The target was a bacterial toxin of the RelE/ParE family, part of a type II toxin-antitoxin system.

Target sequence: MKLVIVPPALAELQDAADHYALQGGIKLGADFVAEFERVANLLLTIPQLGSPAHGARRYFMSKFPYCVIYQVIPDEVRILAVAHQRRRPGYWRGRNTKI

The site lay across a helical face of the toxin and an adjoining strand. The binder was a helical miniprotein of 72 residues.

Starting binder: DEEEEEEAENFFQLRLLFLRRLLKSAKGGVKAEVEAELKKVEREASANGPNNEAQRLAFQRAYREVVELLEQ

All structures and binding effects described here were computed, not measured. Each mutant was made from, and compared with, the best design so far, termed the template.

## Glu3Asp

Glu3Asp was predicted to leave binding unchanged. Neither acid made steady contact with the target from this position in the binder's first helix, so shortening the side chain apparently cost nothing.

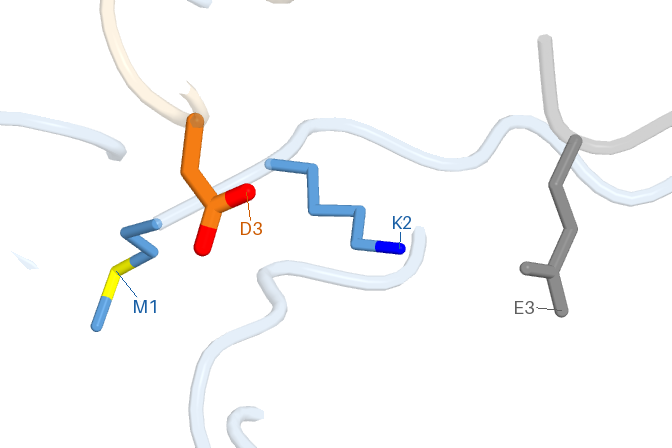
Glu3Asp near target Met1 and Lys2, with the old binder overlaid on the new pose (old side chain gray, new orange, target residues blue). In every panel, a dashed line is a polar contact in that particular model; the text follows the consensus of the predictions, so the two can differ.

## Phe18Met

With Phe18Met, the modelled binder gripped the target less well. The first-helix phenylalanine had rested on target Ala17, Ala21, Gly29, Ala30 and Val33. Methionine lost Val33, and the pose shifted, with binder Phe11 leaving target Ala40, Asn41 and Leu44 for Phe36. A broad ring probably covered this patch of small residues better than a flexible chain.

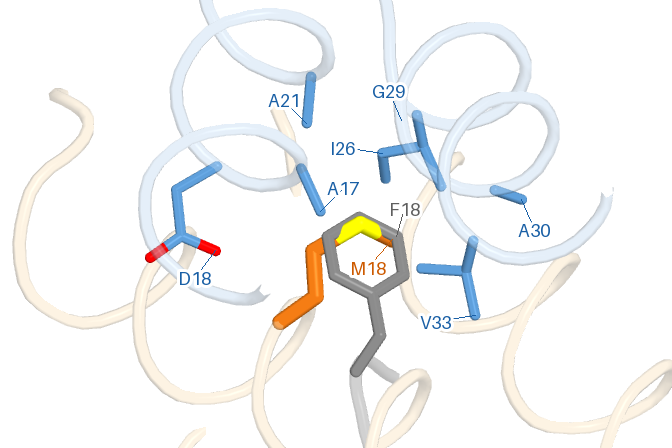
Phe18Met with target Ala17, Ala21, Gly29, Ala30 and Val33.

## Asn10Trp

In the Asn10Trp mutant, predicted recognition of the target was intact. The asparagine, in the first helix, had only grazed target Leu3 and Leu44, and tryptophan found no lasting contact despite its size.

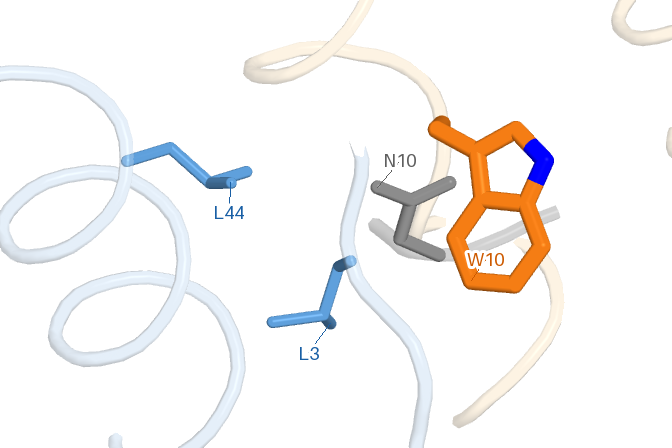
Asn10Trp with target Leu3 and Leu44.

## Leu14Asn

The computed effect of Leu14Asn on binding was severely detrimental. Midway along the first helix, leucine had packed against target Leu13, Phe36 and Glu37. The mutant could not be placed reliably, so its contacts were unknown, but a polar amide probably suited this largely hydrophobic surface poorly.

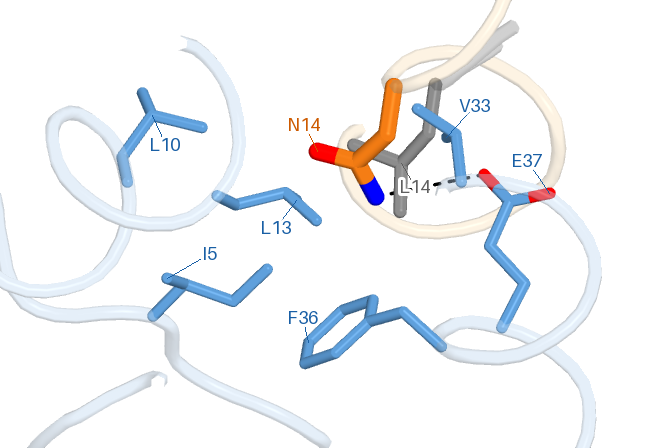
Leu14Asn with target Leu13, Phe36 and Glu37.

## Glu37Ser

Carrying Glu37Ser, the binder formed a weaker predicted interaction than the template. The glutamate had reached from the second helix to target Lys27 and Ala30, whereas serine made no steady contact. Losing both length and a negative charge beside the lysine may have been responsible.

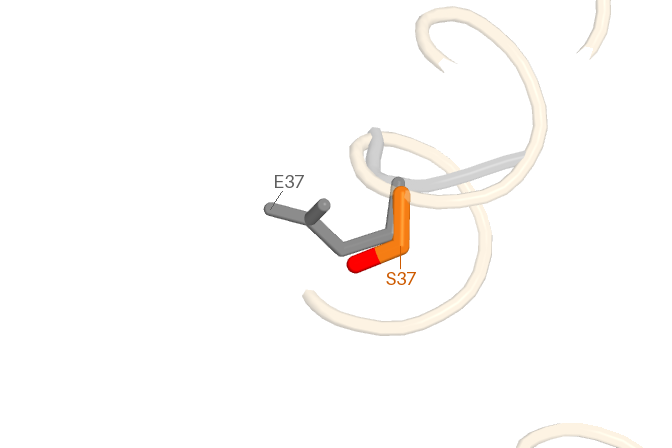
Glu37Ser, with the old binder overlaid on the new pose and no target residue close enough to draw.

## Glu33Arg

Glu33Arg was predicted to reduce binding sharply. This second-helix glutamate had lain against target Ile26, and the mutant had no trustworthy pose. A positive charge near target Lys27 may have been unfavorable, although the contacts did not establish a cause.

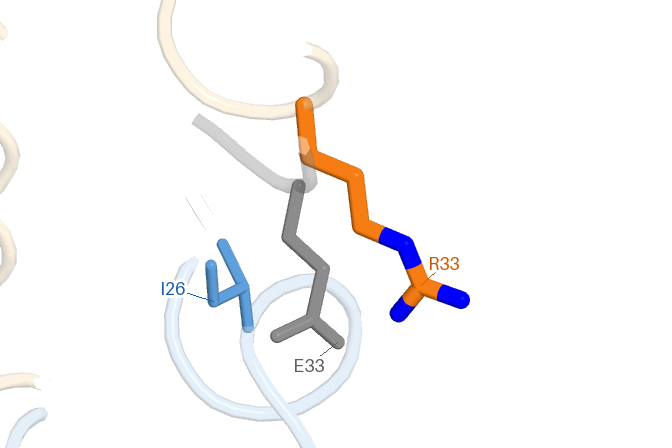
Glu33Arg with target Ile26.

## Asn10Asp

With Asn10Asp, the modelled grip was about the same. The faint contact with target Leu3 and Leu44 disappeared, again suggesting that the asparagine contributed little.

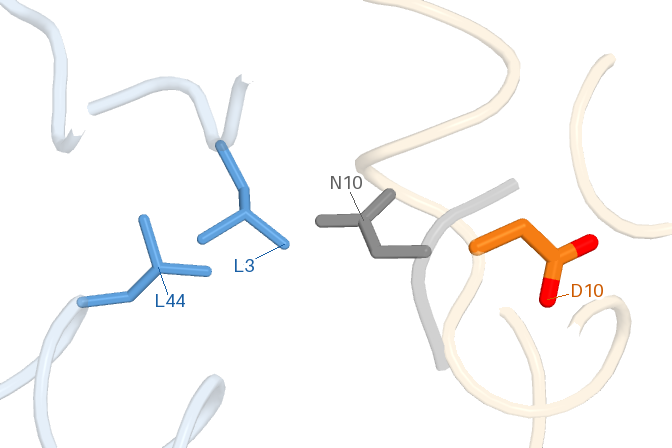
Asn10Asp with target Leu3 and Leu44.

## Glu7Asn

In the Glu7Asn mutant, predicted recognition was far better, and this design became the template. Glutamate, early in the first helix, had merely brushed target Lys2 and Leu3. Asparagine hydrogen-bonded to the backbone of target Met1 and Leu3, while binder Glu3 gained packing and a hydrogen bond to the Met1 backbone.

An amide can both donate and accept hydrogen bonds, which suits an exposed strand edge. This anchoring apparently outweighed lost packing elsewhere, including that of binder Phe11 on target Leu44.

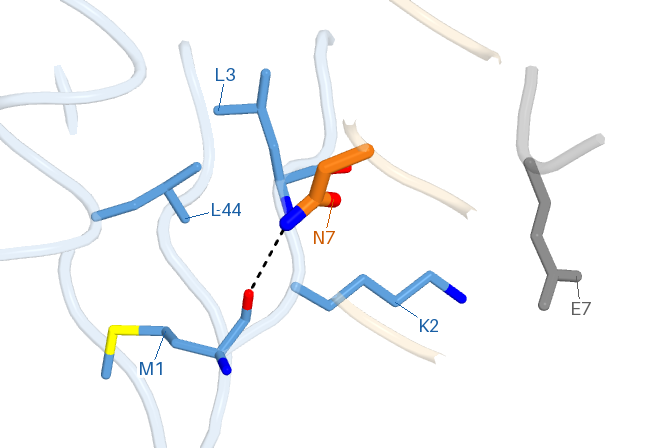
Glu7Asn with target Met1, Lys2 and Leu3, the old binder overlaid on the new pose.

## Leu17Gly

The computed effect of Leu17Gly was neutral. Glycine gave up this first-helix leucine's contact with target Gln14, and binder Arg21 lost its salt bridge to target Asp15. Both interactions appeared dispensable.

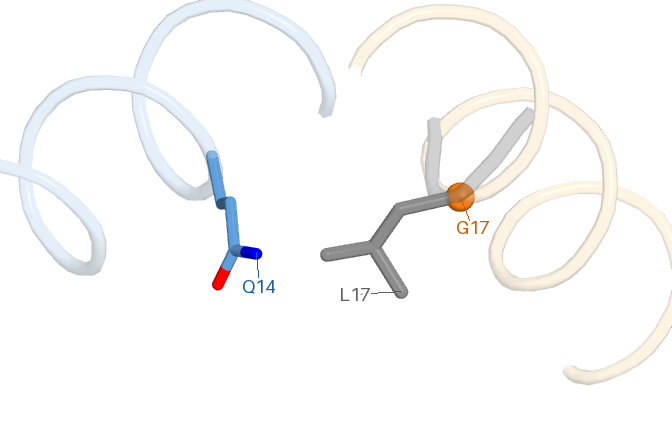
Leu17Gly with target Gln14.

## Arg21Lys

Carrying Arg21Lys, the binder had a weaker predicted interaction than the template. Late in the first helix, lysine retained the salt bridges to target Asp15 and Asp18 and the packing on Gln14, but lost the hydrogen bond to Gln14. Charge alone thus seemed insufficient, perhaps because arginine's guanidinium group can engage several partners at once.

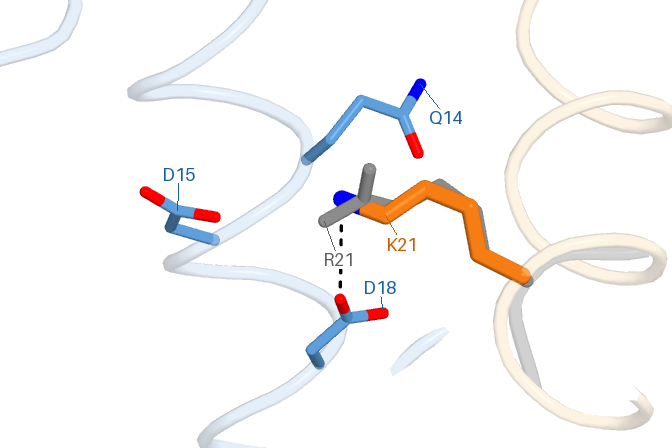
Arg21Lys with target Gln14, Asp15 and Asp18.

## Asn10Leu

Asn10Leu was predicted to enhance binding and was carried forward. Where asparagine had scarcely reached target Leu3, leucine packed on both Leu3 and Ile5, and the backbone of binder Phe18 gained a hydrogen bond to target Gln14. A medium aliphatic side chain seemed to fit the strand's hydrophobic face. Tryptophan had not engaged it, although that test preceded Glu7Asn.

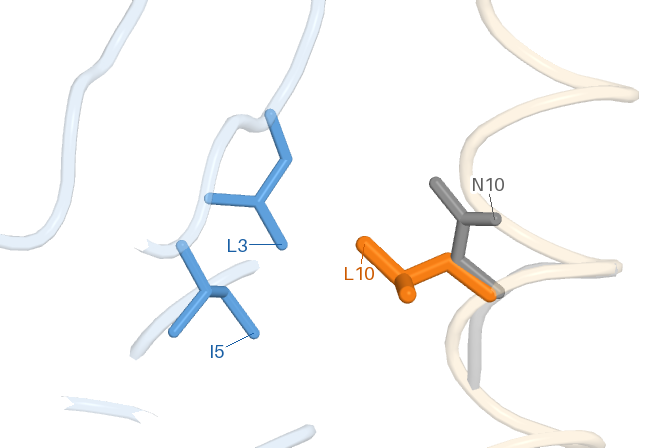
Asn10Leu with target Leu3 and Ile5.

## Phe11Leu

With Phe11Leu, the modelled grip was worse. Leucine kept this first-helix position in contact with target Leu3 and Glu37 but no longer reached Ala40 or Asn41. Hydrogen bonds from the binder backbone at Leu14 and Phe18 to target Gln14 also disappeared, suggesting that the helix sat less well.

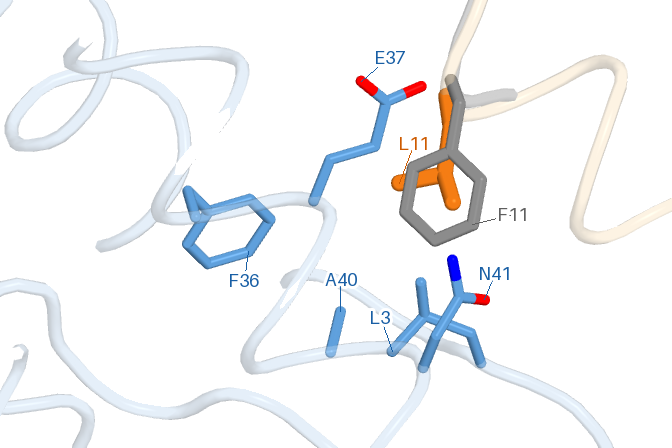
Phe11Leu with target Leu3, Glu37, Ala40 and Asn41.

## Glu3Asp revisited

When Glu3Asp was made on the current template, predicted recognition was intact. Aspartate preserved the packing on target Met1 and the hydrogen bond to its backbone, so either acid appeared adequate. It also touched target Lys2, which formed a salt bridge with binder Glu6, without evident benefit.

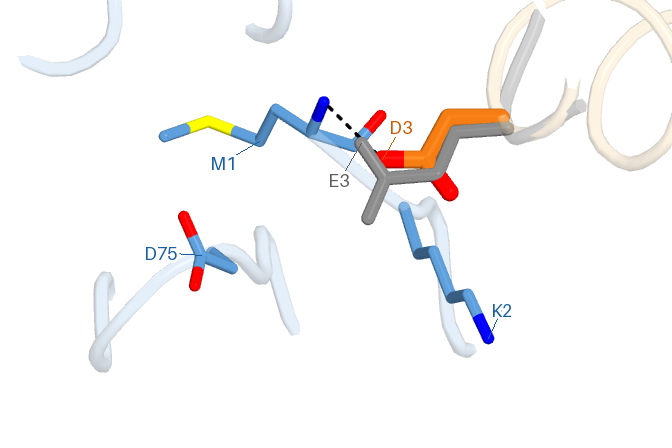
Glu3Asp with target Met1, Lys2 and Asp75.

## Leu10Arg

The computed effect of Leu10Arg was detrimental. Arginine still touched target Ile5 but lost Leu3, and the binder's backbone hydrogen bonds to target Gln14 were broken. A salt bridge gained between binder Arg15 and target Glu37 did not compensate. The long, charged side chain probably fitted the hydrophobic strand less well than leucine.

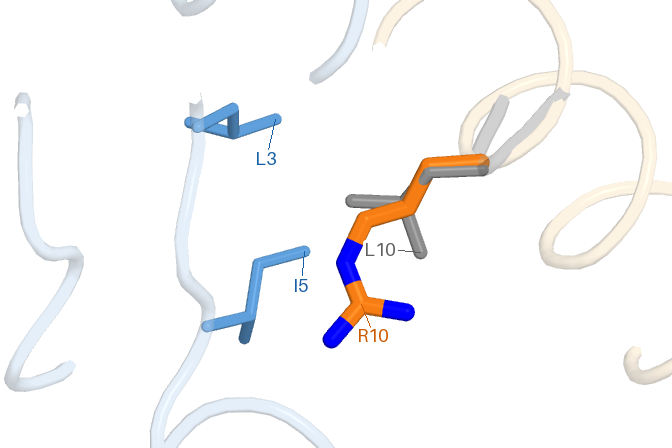
Leu10Arg with target Leu3 and Ile5.

## Leu14Ile

Carrying Leu14Ile, the binder matched the template in predicted binding. Isoleucine exchanged contacts with target Ile5 and Phe36 for target Leu10, keeping Leu13 and the backbone hydrogen bond to Gln14. Set beside Leu14Asn, this suggested that hydrophobicity mattered more than exact branching.

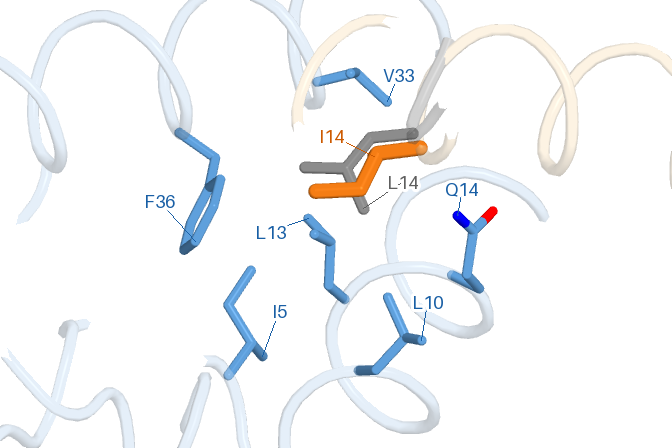
Leu14Ile with target Ile5, Leu10, Leu13, Gln14 and Phe36.

## Gln60Arg

Gln60Arg was predicted to have no appreciable effect on binding. The position lay in the binder's third helix, where neither side chain made steady contact with the target.

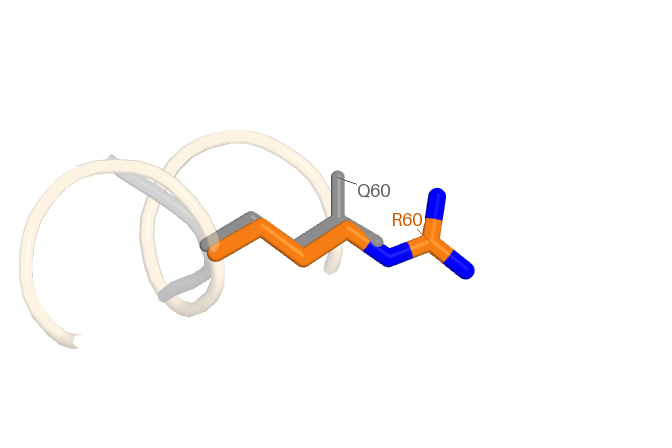
Gln60Arg, with no target residue close enough to draw.

## Phe11Met

With Phe11Met, the modelled grip was about the same. Like leucine, methionine kept target Leu3 and Glu37 and lost Ala40 and Asn41, so that loss alone could not explain the Phe11Leu result. Methionine, however, preserved the binder's backbone hydrogen bonds to target Gln14, perhaps because its flexible chain let the helix stay seated.

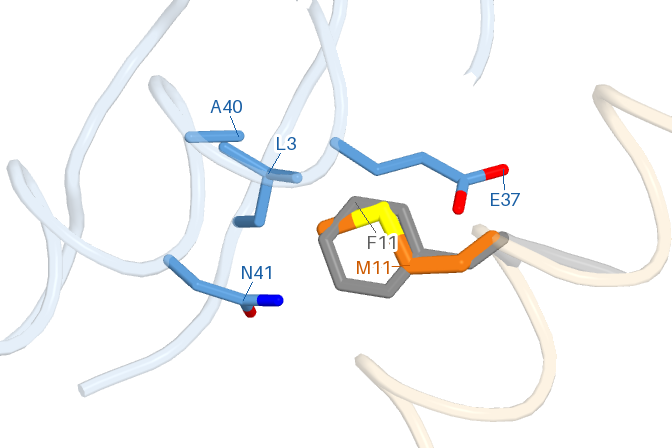
Phe11Met with target Leu3, Glu37, Ala40 and Asn41.

## Leu22Gln

In the Leu22Gln mutant, predicted recognition was better, and the mutation was retained. Near the end of the first helix, leucine had packed on target Ala21 and Ile26. Glutamine kept Ile26 and traded Ala21 for a hydrogen bond to target Asp18, apparently suiting a boundary between nonpolar and charged surface. In the second helix, binder Glu33 gained a hydrogen bond to the target Ile26 backbone, and binder Glu37 packed once more on target Lys27 and Ala30.

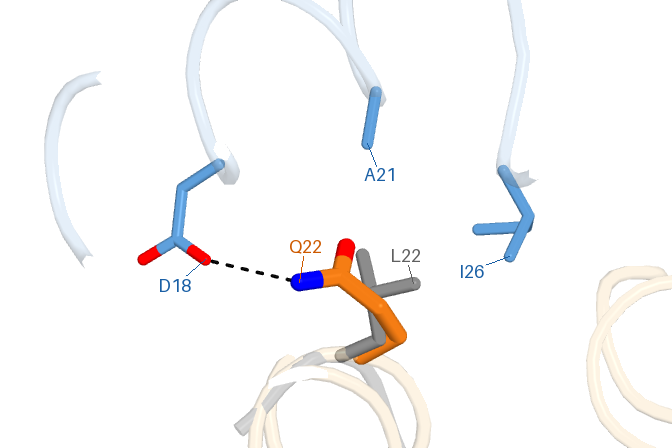
Leu22Gln with target Asp18, Ala21 and Ile26.

## The resulting design

The best design was Glu7Asn + Asn10Leu + Leu22Gln. It was predicted to bind far better than the starting binder, with a confidently modelled interface.

Final binder: DEEEEENAELFFQLRLLFLRRQLKSAKGGVKAEVEAELKKVEREASANGPNNEAQRLAFQRAYREVVELLEQ

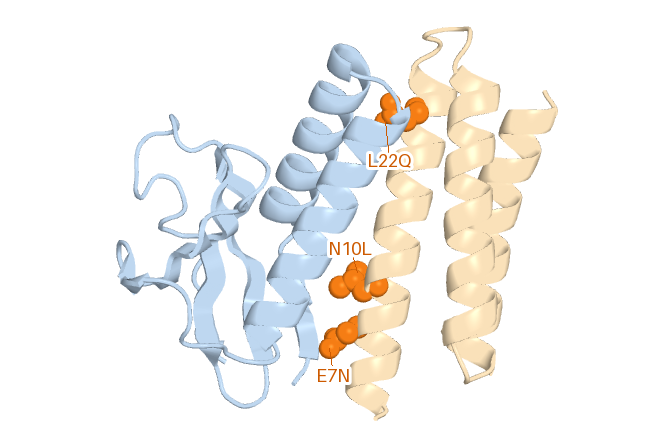
The final complex, with the target pale blue, the binder pale orange and the mutated side chains as orange spheres.

The predictions favored a hydrophobic stripe along the binder's first helix: leucine at position 10 against target Leu3 and Ile5, phenylalanine or methionine at 11, leucine or isoleucine at 14 against target Leu13, and phenylalanine at 18 over the alanine-rich patch. They favored polar anchors at either end, with Asn7 on the target's strand backbone, and Arg21 and Gln22 around target Asp18. In the second helix, they favored keeping Glu33 and Glu37 beside target Ile26 and Lys27.

Binder positions 3, 17 and 60 tolerated the changes tested. The substitutions to avoid, on these predictions, were above all asparagine at 14 and arginine at 33, followed by arginine at 10, leucine at 11, methionine at 18, lysine at 21 and serine at 37.